# Designing a minibinder against a Uma2 family endonuclease

The target is a Uma2 family endonuclease from Methylobacter, possibly a single domain of it. The site spans a helical face, neighbouring strands and several loops.

Target sequence: MTKTANKQASYQDIIDLPENMVGEIINGRLEMRPKSATRYALASSSLGAELISSFQEDQDGAGGWWIIDEPVCHLDSHVLVPDLVGWRRQRMPALPKTACFKTPPGWVCEILSPTTTRIDRIVKMPIYAELGINYLWLIDPVLRTLEAYELHDGRWLLTGAHADNESIAIAPFAEHTFSLTDLWE

The 64-residue starting binder: MRFEELSPKAQEAIERRARLIKDLVKRDPEAREILRLLYGNRSPLARFFPDEEEKRRFFDRLFR

Predicted structure:
Amino acid sequence: MTKTANKQASYQDIIDLPENMVGEIINGRLEMRPKSATRYALASSSLGAELISSFQEDQDGAGGWWIIDEPVCHLDSHVLVPDLVGWRRQRMPALPKTACFKTPPGWVCEILSPTTTRIDRIVKMPIYAELGINYLWLIDPVLRTLEAYELHDGRWLLTGAHADNESIAIAPFAEHTFSLTDLWE
Amino acid sequence: MRFEELSPKAQEAIERRARLIKDLVKRDPEAREILRLLYGNRSPLARFFPDEEEKRRFFDRLFR
């Protein structure tokens, strides 16, 4: 009997996507989105640069972080591609030999857009909680907002809500203050 | 959208990010191949260099 439709997505389905698409496997299904607009790239690039500059290397014995853009994370049955991801180097001392991350991250950041907000808030946030990820940031470049969440007893506690040009120092990156000014046009 | 069409602020952010990745590659040569896979042709940085020769030169400088 020949299968004409396959409900279970595989990693090959992500690999086969056009270069301008990002693919994820969430609850066994392929979810696709185009790579985002200029506004997203500015917020993503600025935040990534700030965090690498301040936290990638060991600071006074705290141990550094790996801060990676759009890593392909294979966690439980999911293949997730968050916009920015952080691992403490003590928990992941070396990057994997392939572009396949299987260590649960300590921090995840999603940069929202009108086409991705529903999946990020309704589908991915609960999955990140089930995976035991301790810190989650949601950044909306349209609204110019940052929401910071911390995982407590399997639930997301909102620990920070910031906007516009505020200076912030929030977990897990509380040791360095930086301005949100550079995230927006 | 091409890199040259981005605002100066967006251009600076992308360039700063790329320089920090290059510095990481210099300090950790064992991570070079994996960083090349992560930040090569499919990365957010690559989409702003639609000319293939310019893109190739950018990533060759970054990852040598």

Nothing here was measured: all structures and outcomes come from structure prediction. The binder's first helix lies along the target's Leu42 to Ile52, its second meets Ile68 and the loop around Ala99, and its third sits near Lys35 and Glu70. Each design is compared with the parent, the best design so far, and substitutions always refer to the binder.

## 1. Ala10→Val/Arg17→Tyr

What happens when Ala10→Val/Arg17→Tyr alters two positions in the first helix? The design scores level with the parent, which is retained. Val10 packs against the target's Thr38 and Leu42, where alanine made little contact. Tyr17 replaces arginine's salt bridge to the target's Asp69 with a hydrogen bond, so that carboxylate still has a partner.

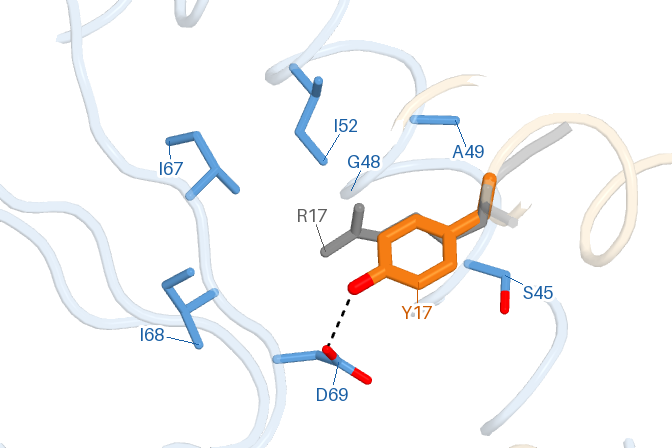
Arg17→Tyr near the target's Ser45, Ile52 and Asp69, with the old side chain gray, the new one orange and target residues blue. Dashes in these pictures mark polar contacts in a single prediction; the text counts only contacts that most of the models share.

## 2. Leu37→Ala

How does shortening a second-helix side chain with Leu37→Ala fare? It is predicted to be neutral and is not kept. Leucine and alanine both only graze the target's Ala99, so there is apparently little to lose.

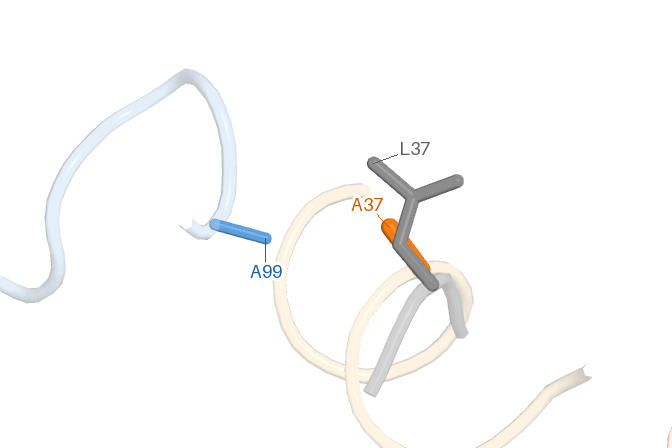
Leu37→Ala beside the target's Ala99.

## 3. Leu20→Phe/Leu38→Phe

What do the two aromatic rings of Leu20→Phe/Leu38→Phe bring? The design is inferior by the score and is dropped. Phe20 keeps the target's Ile52 but loses Ala49, while Phe38 stays on Phe101 and trades Ile68 for Ala99. Rings may fit these surfaces less well than leucine, though either substitution could be responsible.

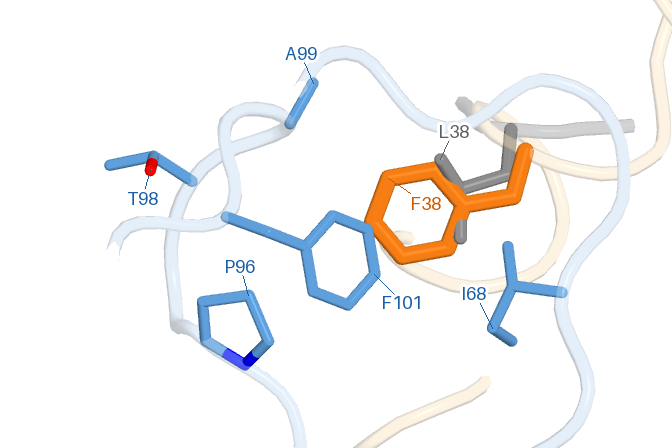
Leu38→Phe among the target's Ile68, Ala99 and Phe101.

## 4. Leu37→Gln

Does polarity matter in Leu37→Gln? The score is essentially unchanged, and the parent stays. Glutamine brushes the target's Thr98 and Ala99, about as loosely engaged as leucine, suggesting a peripheral position.

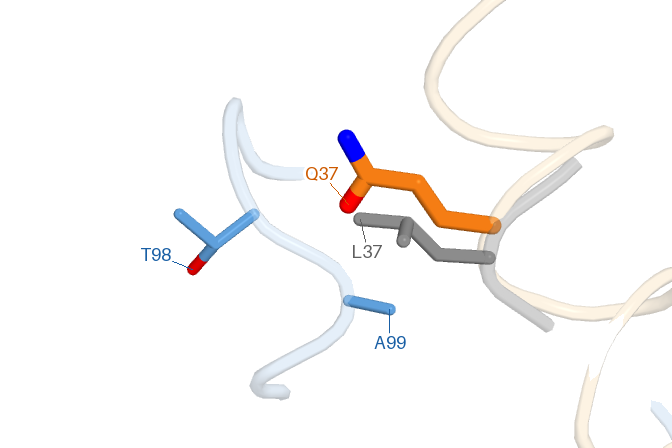
Leu37→Gln beside the target's Thr98 and Ala99.

## 5. Leu24→Asp

How does a negative charge fare in Leu24→Asp? It is predicted to destabilize the complex and is discarded. Leucine packs against the target's Gln56 and Trp66, whereas aspartate only hydrogen-bonds to Gln56. That bond probably cannot repay placing a short, charged group where leucine covered a nonpolar surface.

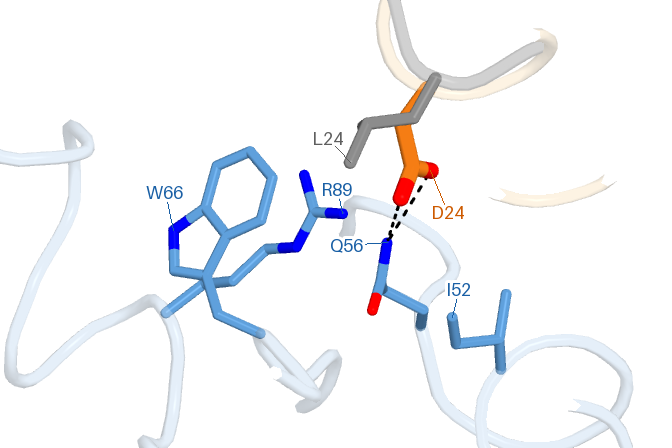
Leu24→Asp near the target's Gln56 and Trp66.

## 6. Leu24→Ile/Leu37→Ile

What about moving the branch point of two leucines, in Leu24→Ile/Leu37→Ile? The design scores alongside the parent and does not replace it. Ile37 remains at the margin, and Ile24 keeps the target's Gln56 but lets go of Trp66. Losing that contact thus appears tolerable when the side chain stays hydrophobic.

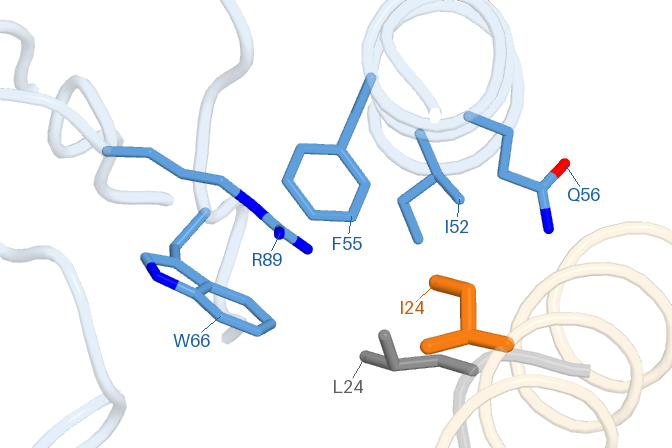
Leu24→Ile near the target's Gln56 and Trp66.

## 7. Ala10→Lys

What follows from the long, positive side chain of Ala10→Lys? This design is expected to be a weaker binder and is set aside. Lysine reaches further than alanine, packing on the target's Leu42 and hydrogen-bonding to the Asp182 backbone. However, the pose shifts, and the binder's Ser7 and Lys9 lose hydrogen bonds to the target's Glu185 and Thr181. The rearrangement may cost more than the new contacts return.

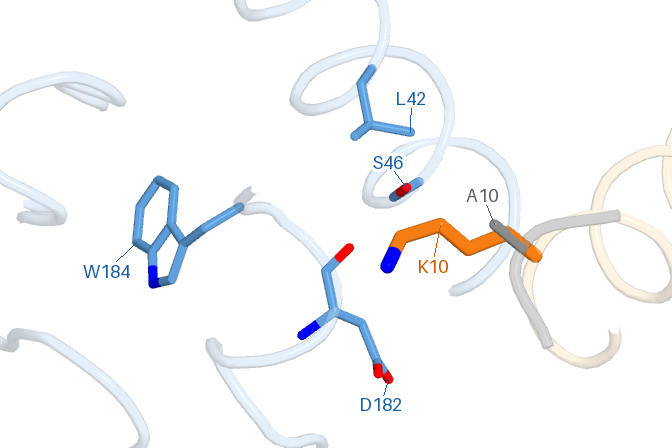
Ala10→Lys near the target's Leu42 and Asp182, with the old binder laid onto the new pose.

## 8. Arg17→Lys

Does Arg17→Lys, one positive residue for another, make a difference? It is predicted to be beneficial, and this design becomes the parent. Lysine preserves the salt bridge to the target's Asp69 and the packing on Ser45 and Gly48, but gives up Ala49 and Ile52. The binder's Leu20 now also reaches the target's Ser53. A slimmer side chain may let the helix settle more comfortably.

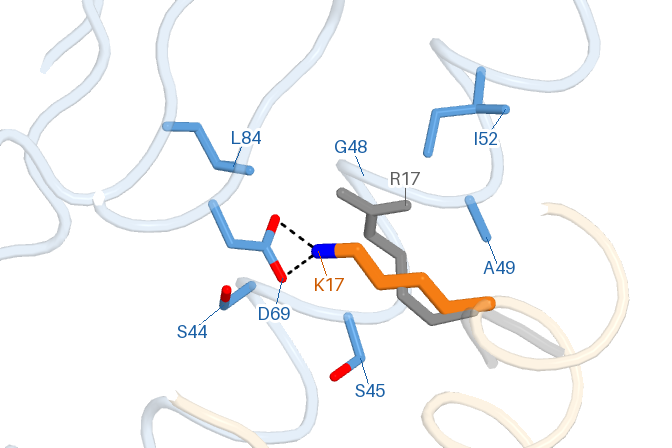
Arg17→Lys near the target's Ser45, Gly48 and Asp69.

## 9. Lys17→Leu/Arg47→Ser

What happens when Lys17→Leu/Arg47→Ser removes two positive charges? The design scores far below the parent and is dropped. Leu17 packs on the target's Ser45 and Ala49 but cannot pair with Asp69. Ser47 still touches the target's Lys35, yet loses Tyr40 and the salt bridge to Glu70, and the pose moves. Leaving two carboxylates without these partners is a plausible cause, though their shares cannot be separated.

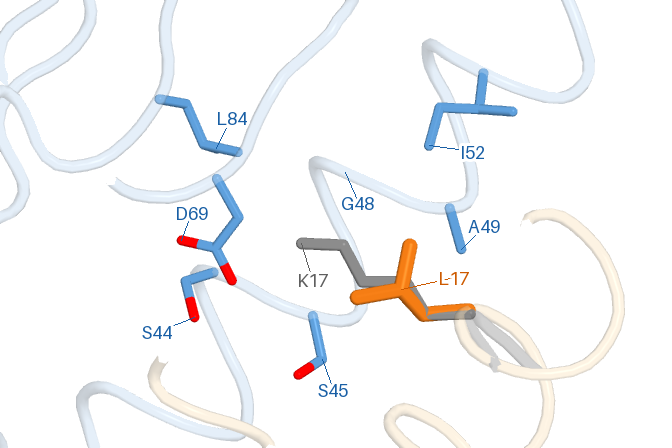
Lys17→Leu near the target's Ser45, Ala49 and Asp69.

## 10. Glu30→Ala/Arg47→Lys

How does Glu30→Ala/Arg47→Lys compare? The pair is predicted to be neutral, so the parent stands. Position 30 has no consistent target contact with either residue. Lys47 loses arginine's packing on the target's Tyr40 but keeps Lys35 and the Glu70 salt bridge, suggesting either positive residue serves.

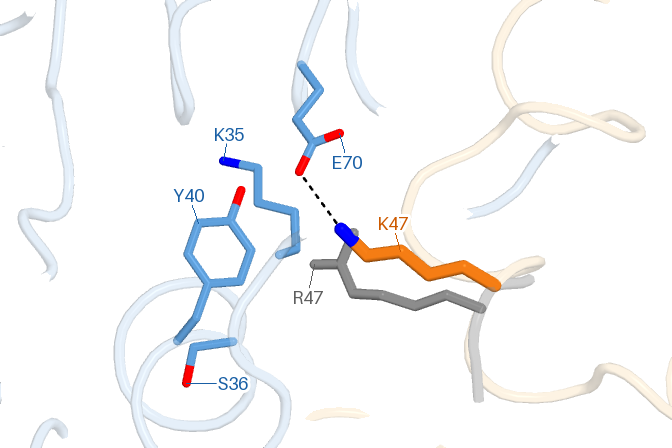
Arg47→Lys near the target's Lys35, Tyr40 and Glu70.

## 11. Glu30→Gln/Tyr39→Trp

What comes of an amide and a larger ring, in Glu30→Gln/Tyr39→Trp? The score hardly moves, and neither substitution is kept. Gln30 just reaches the target's Pro93. Tyrosine packs on the target's Asp69 and hydrogen-bonds to its backbone, whereas Trp39 only skims it. The contacts do not explain why this loss goes unpenalized.

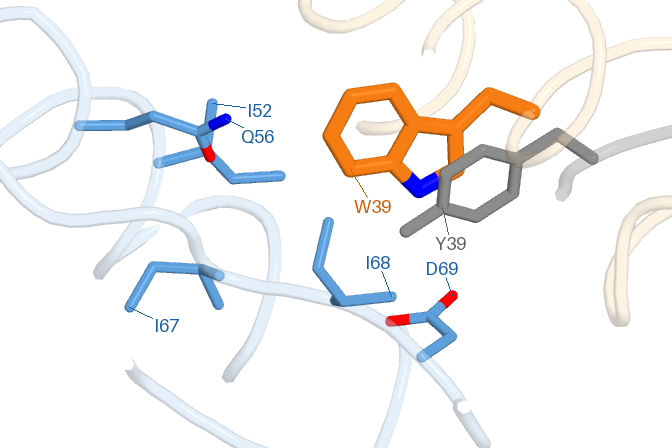
Tyr39→Trp near the target's Ile67, Ile68 and Asp69.

## 12. Pro44→Val

Does the third helix respond to Pro44→Val? The design ties with the parent, which stays. Proline rests on the target's Asp69 and Glu70, and valine rests on Tyr40 and Ala41, apparently an even exchange.

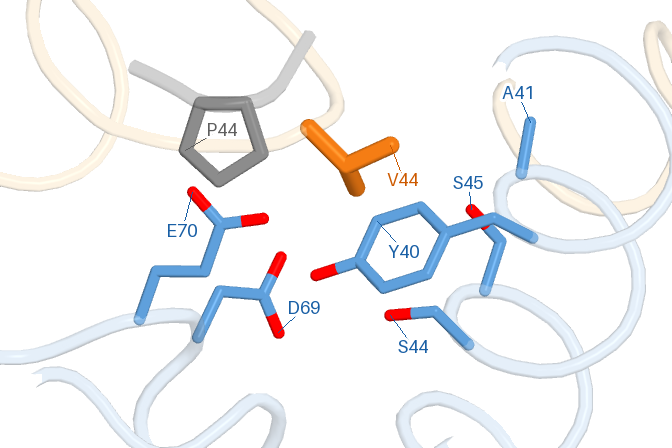
Pro44→Val among the target's Tyr40, Ala41, Asp69 and Glu70.

## 13. Lys17→Val/Tyr39→Arg

What if Lys17→Val/Tyr39→Arg changes two residues that meet the target's Asp69? The design is far inferior by the score and is discarded. The prediction finds no reliable placement for the binder, so new contacts cannot be read. Valine cannot reproduce lysine's salt bridge, which may matter, but replacing the tyrosine could also be responsible.

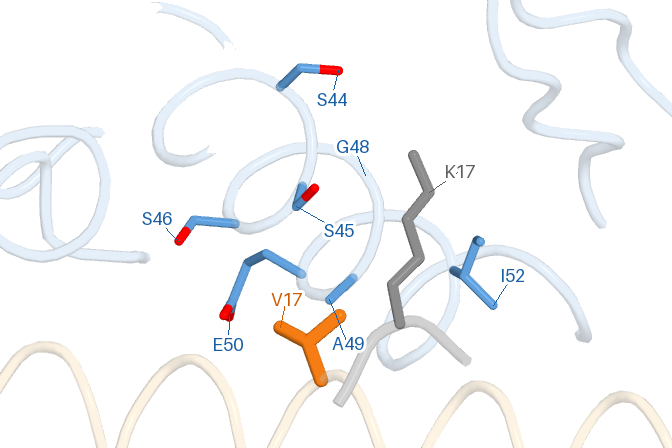
Lys17→Val near the target's Ser45, Gly48 and Ala49, with the variant laid onto the parent's pose.

## 14. Lys17→Gln/Leu20→Ala

How do an uncharged amide and a methyl group fare in Lys17→Gln/Leu20→Ala? This design is expected to be a stronger binder and becomes the parent. Gln17 exchanges the salt bridge for hydrogen bonds to the target's Ser45 and Asp69. Ala20 keeps Ile52 while releasing Ala49 and Ser53. Neither substitution can be credited alone, but position 17 seems to need a hydrogen-bond donor more than a charge.

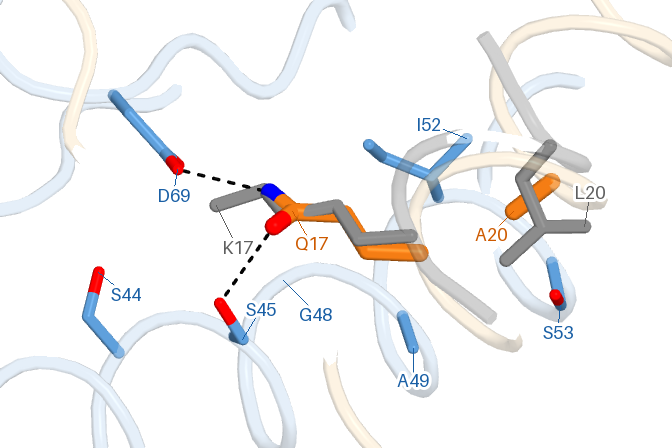
Lys17→Gln/Leu20→Ala near the target's Ser45, Ile52 and Asp69.

## 15. Ala10→Ile/Phe48→Gln

What results when Ala10→Ile/Phe48→Gln adds one hydrophobic side chain and removes another? The pair is predicted to stabilize the complex, and both are carried forward. Alanine only grazed the target's Leu42, whereas Ile10 packs on it and Thr38. Gln48 gives up most of phenylalanine's contact with the target's Ala41, and the binder's Ser7 loses its hydrogen bond to Glu185. Isoleucine's packing may explain the gain, but it is not isolated, and valine made similar contacts in design 1 without a net benefit.

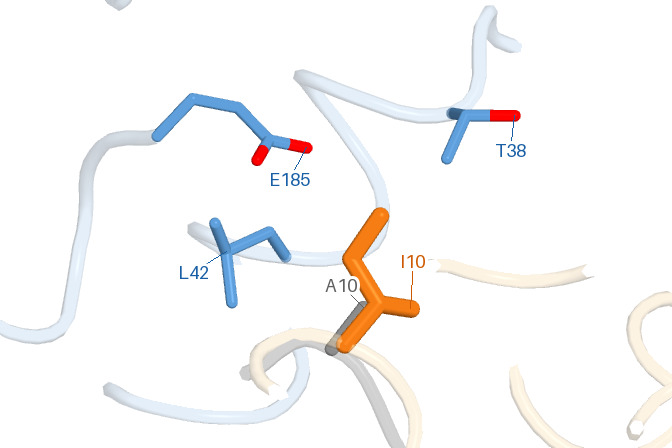
Ala10→Ile near the target's Thr38, Leu42 and Glu185.

## 16. Ala20→Gly/Leu24→Val

What does trimming the first helix with Ala20→Gly/Leu24→Val do? The design scores below the parent and is not kept. Glycine largely loses alanine's contact with the target's Ile52. Val24 still packs on Gln56 and Trp66 but lacks the backbone hydrogen bond to Gln56. Both residues also favor helices less than those they replace, which may contribute.

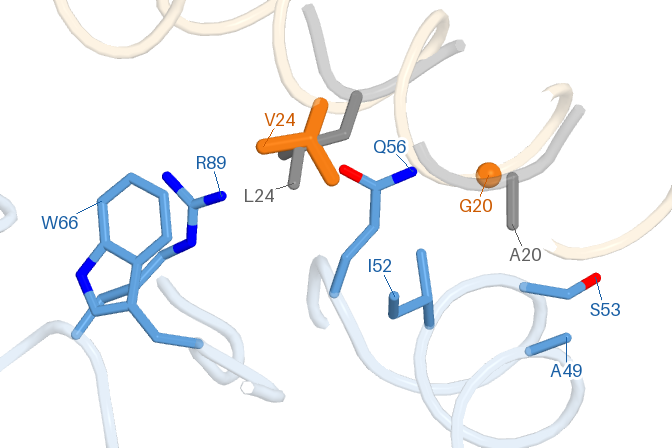
Ala20→Gly/Leu24→Val near the target's Ile52, Gln56 and Trp66.

## 17. Ala20→Gly/Asp28→Phe

How does glycine fare alongside an aromatic loop residue, in Ala20→Gly/Asp28→Phe? The pair is predicted to be deleterious, and the parent remains. Gly20 again makes only faint contact with the target's Ile52. Phe28 packs on the target's Trp66 and Arg89 but forfeits aspartate's salt bridge to Arg89, and the binder's Gln17 loses its hydrogen bond to Ser45. Glycine is a suspect in both this design and the previous one, although never tested alone.

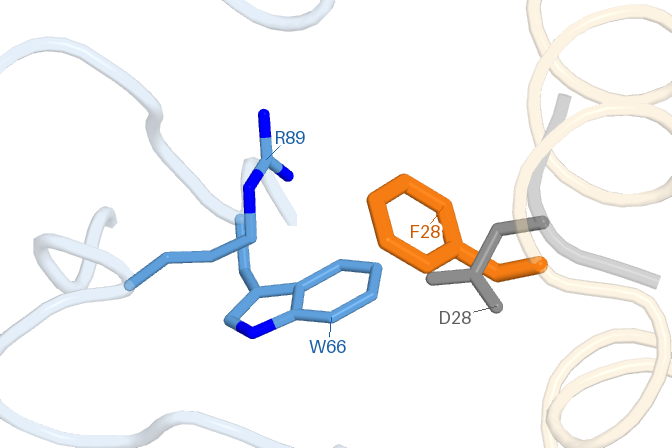
Asp28→Phe beside the target's Trp66 and Arg89.

## What this target wants from a binder

The best is design 15, which carries Ala10→Ile/Arg17→Gln/Leu20→Ala/Phe48→Gln relative to the start. It scores far above the starting binder, with a confidently predicted interface.

Final sequence: MRFEELSPKIQEAIERQARAIKDLVKRDPEAREILRLLYGNRSPLARQFPDEEEKRRFFDRLFR

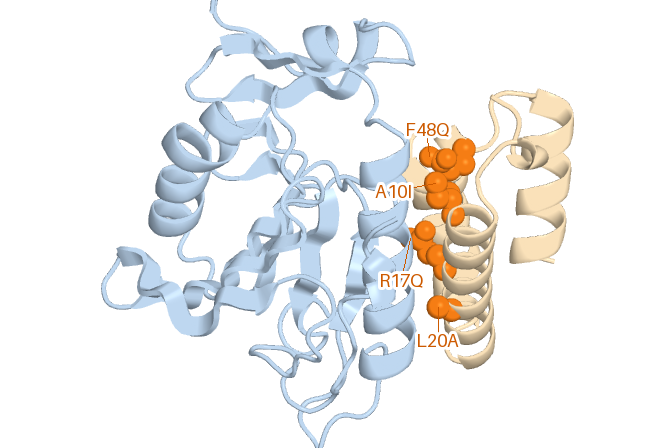
The final complex, with the target pale blue, the binder pale orange and side chains that differ from the start as orange spheres.

The predictions favor a polar side chain at binder position 17 that reaches the target's Asp69, such as lysine or the final glutamine. Around it, they favor nonpolar residues: isoleucine at 10 against the target's Thr38 and Leu42, alanine at 20 against Ile52, and leucine at 24 against Gln56 and Trp66. The evidence for Ile10 and Ala20 comes from paired substitutions.

Further along, the binder's Ile34, Leu35 and Leu38 cover the target's Leu95 to Phe101 loop. The best model also pairs Asp28 with the target's Arg89 and Arg47 with its Glu70, where lysine appears to serve too. Binder positions 30, 37 and 44 tolerate the replacements tried.

The predictions disfavor lysine at 10 and aspartate at 24, each tested alone. On evidence from pairs, they also warn against leucine or valine at 17, glycine or phenylalanine at 20, phenylalanine at 38, arginine at 39, and removing the charge at 28 or 47.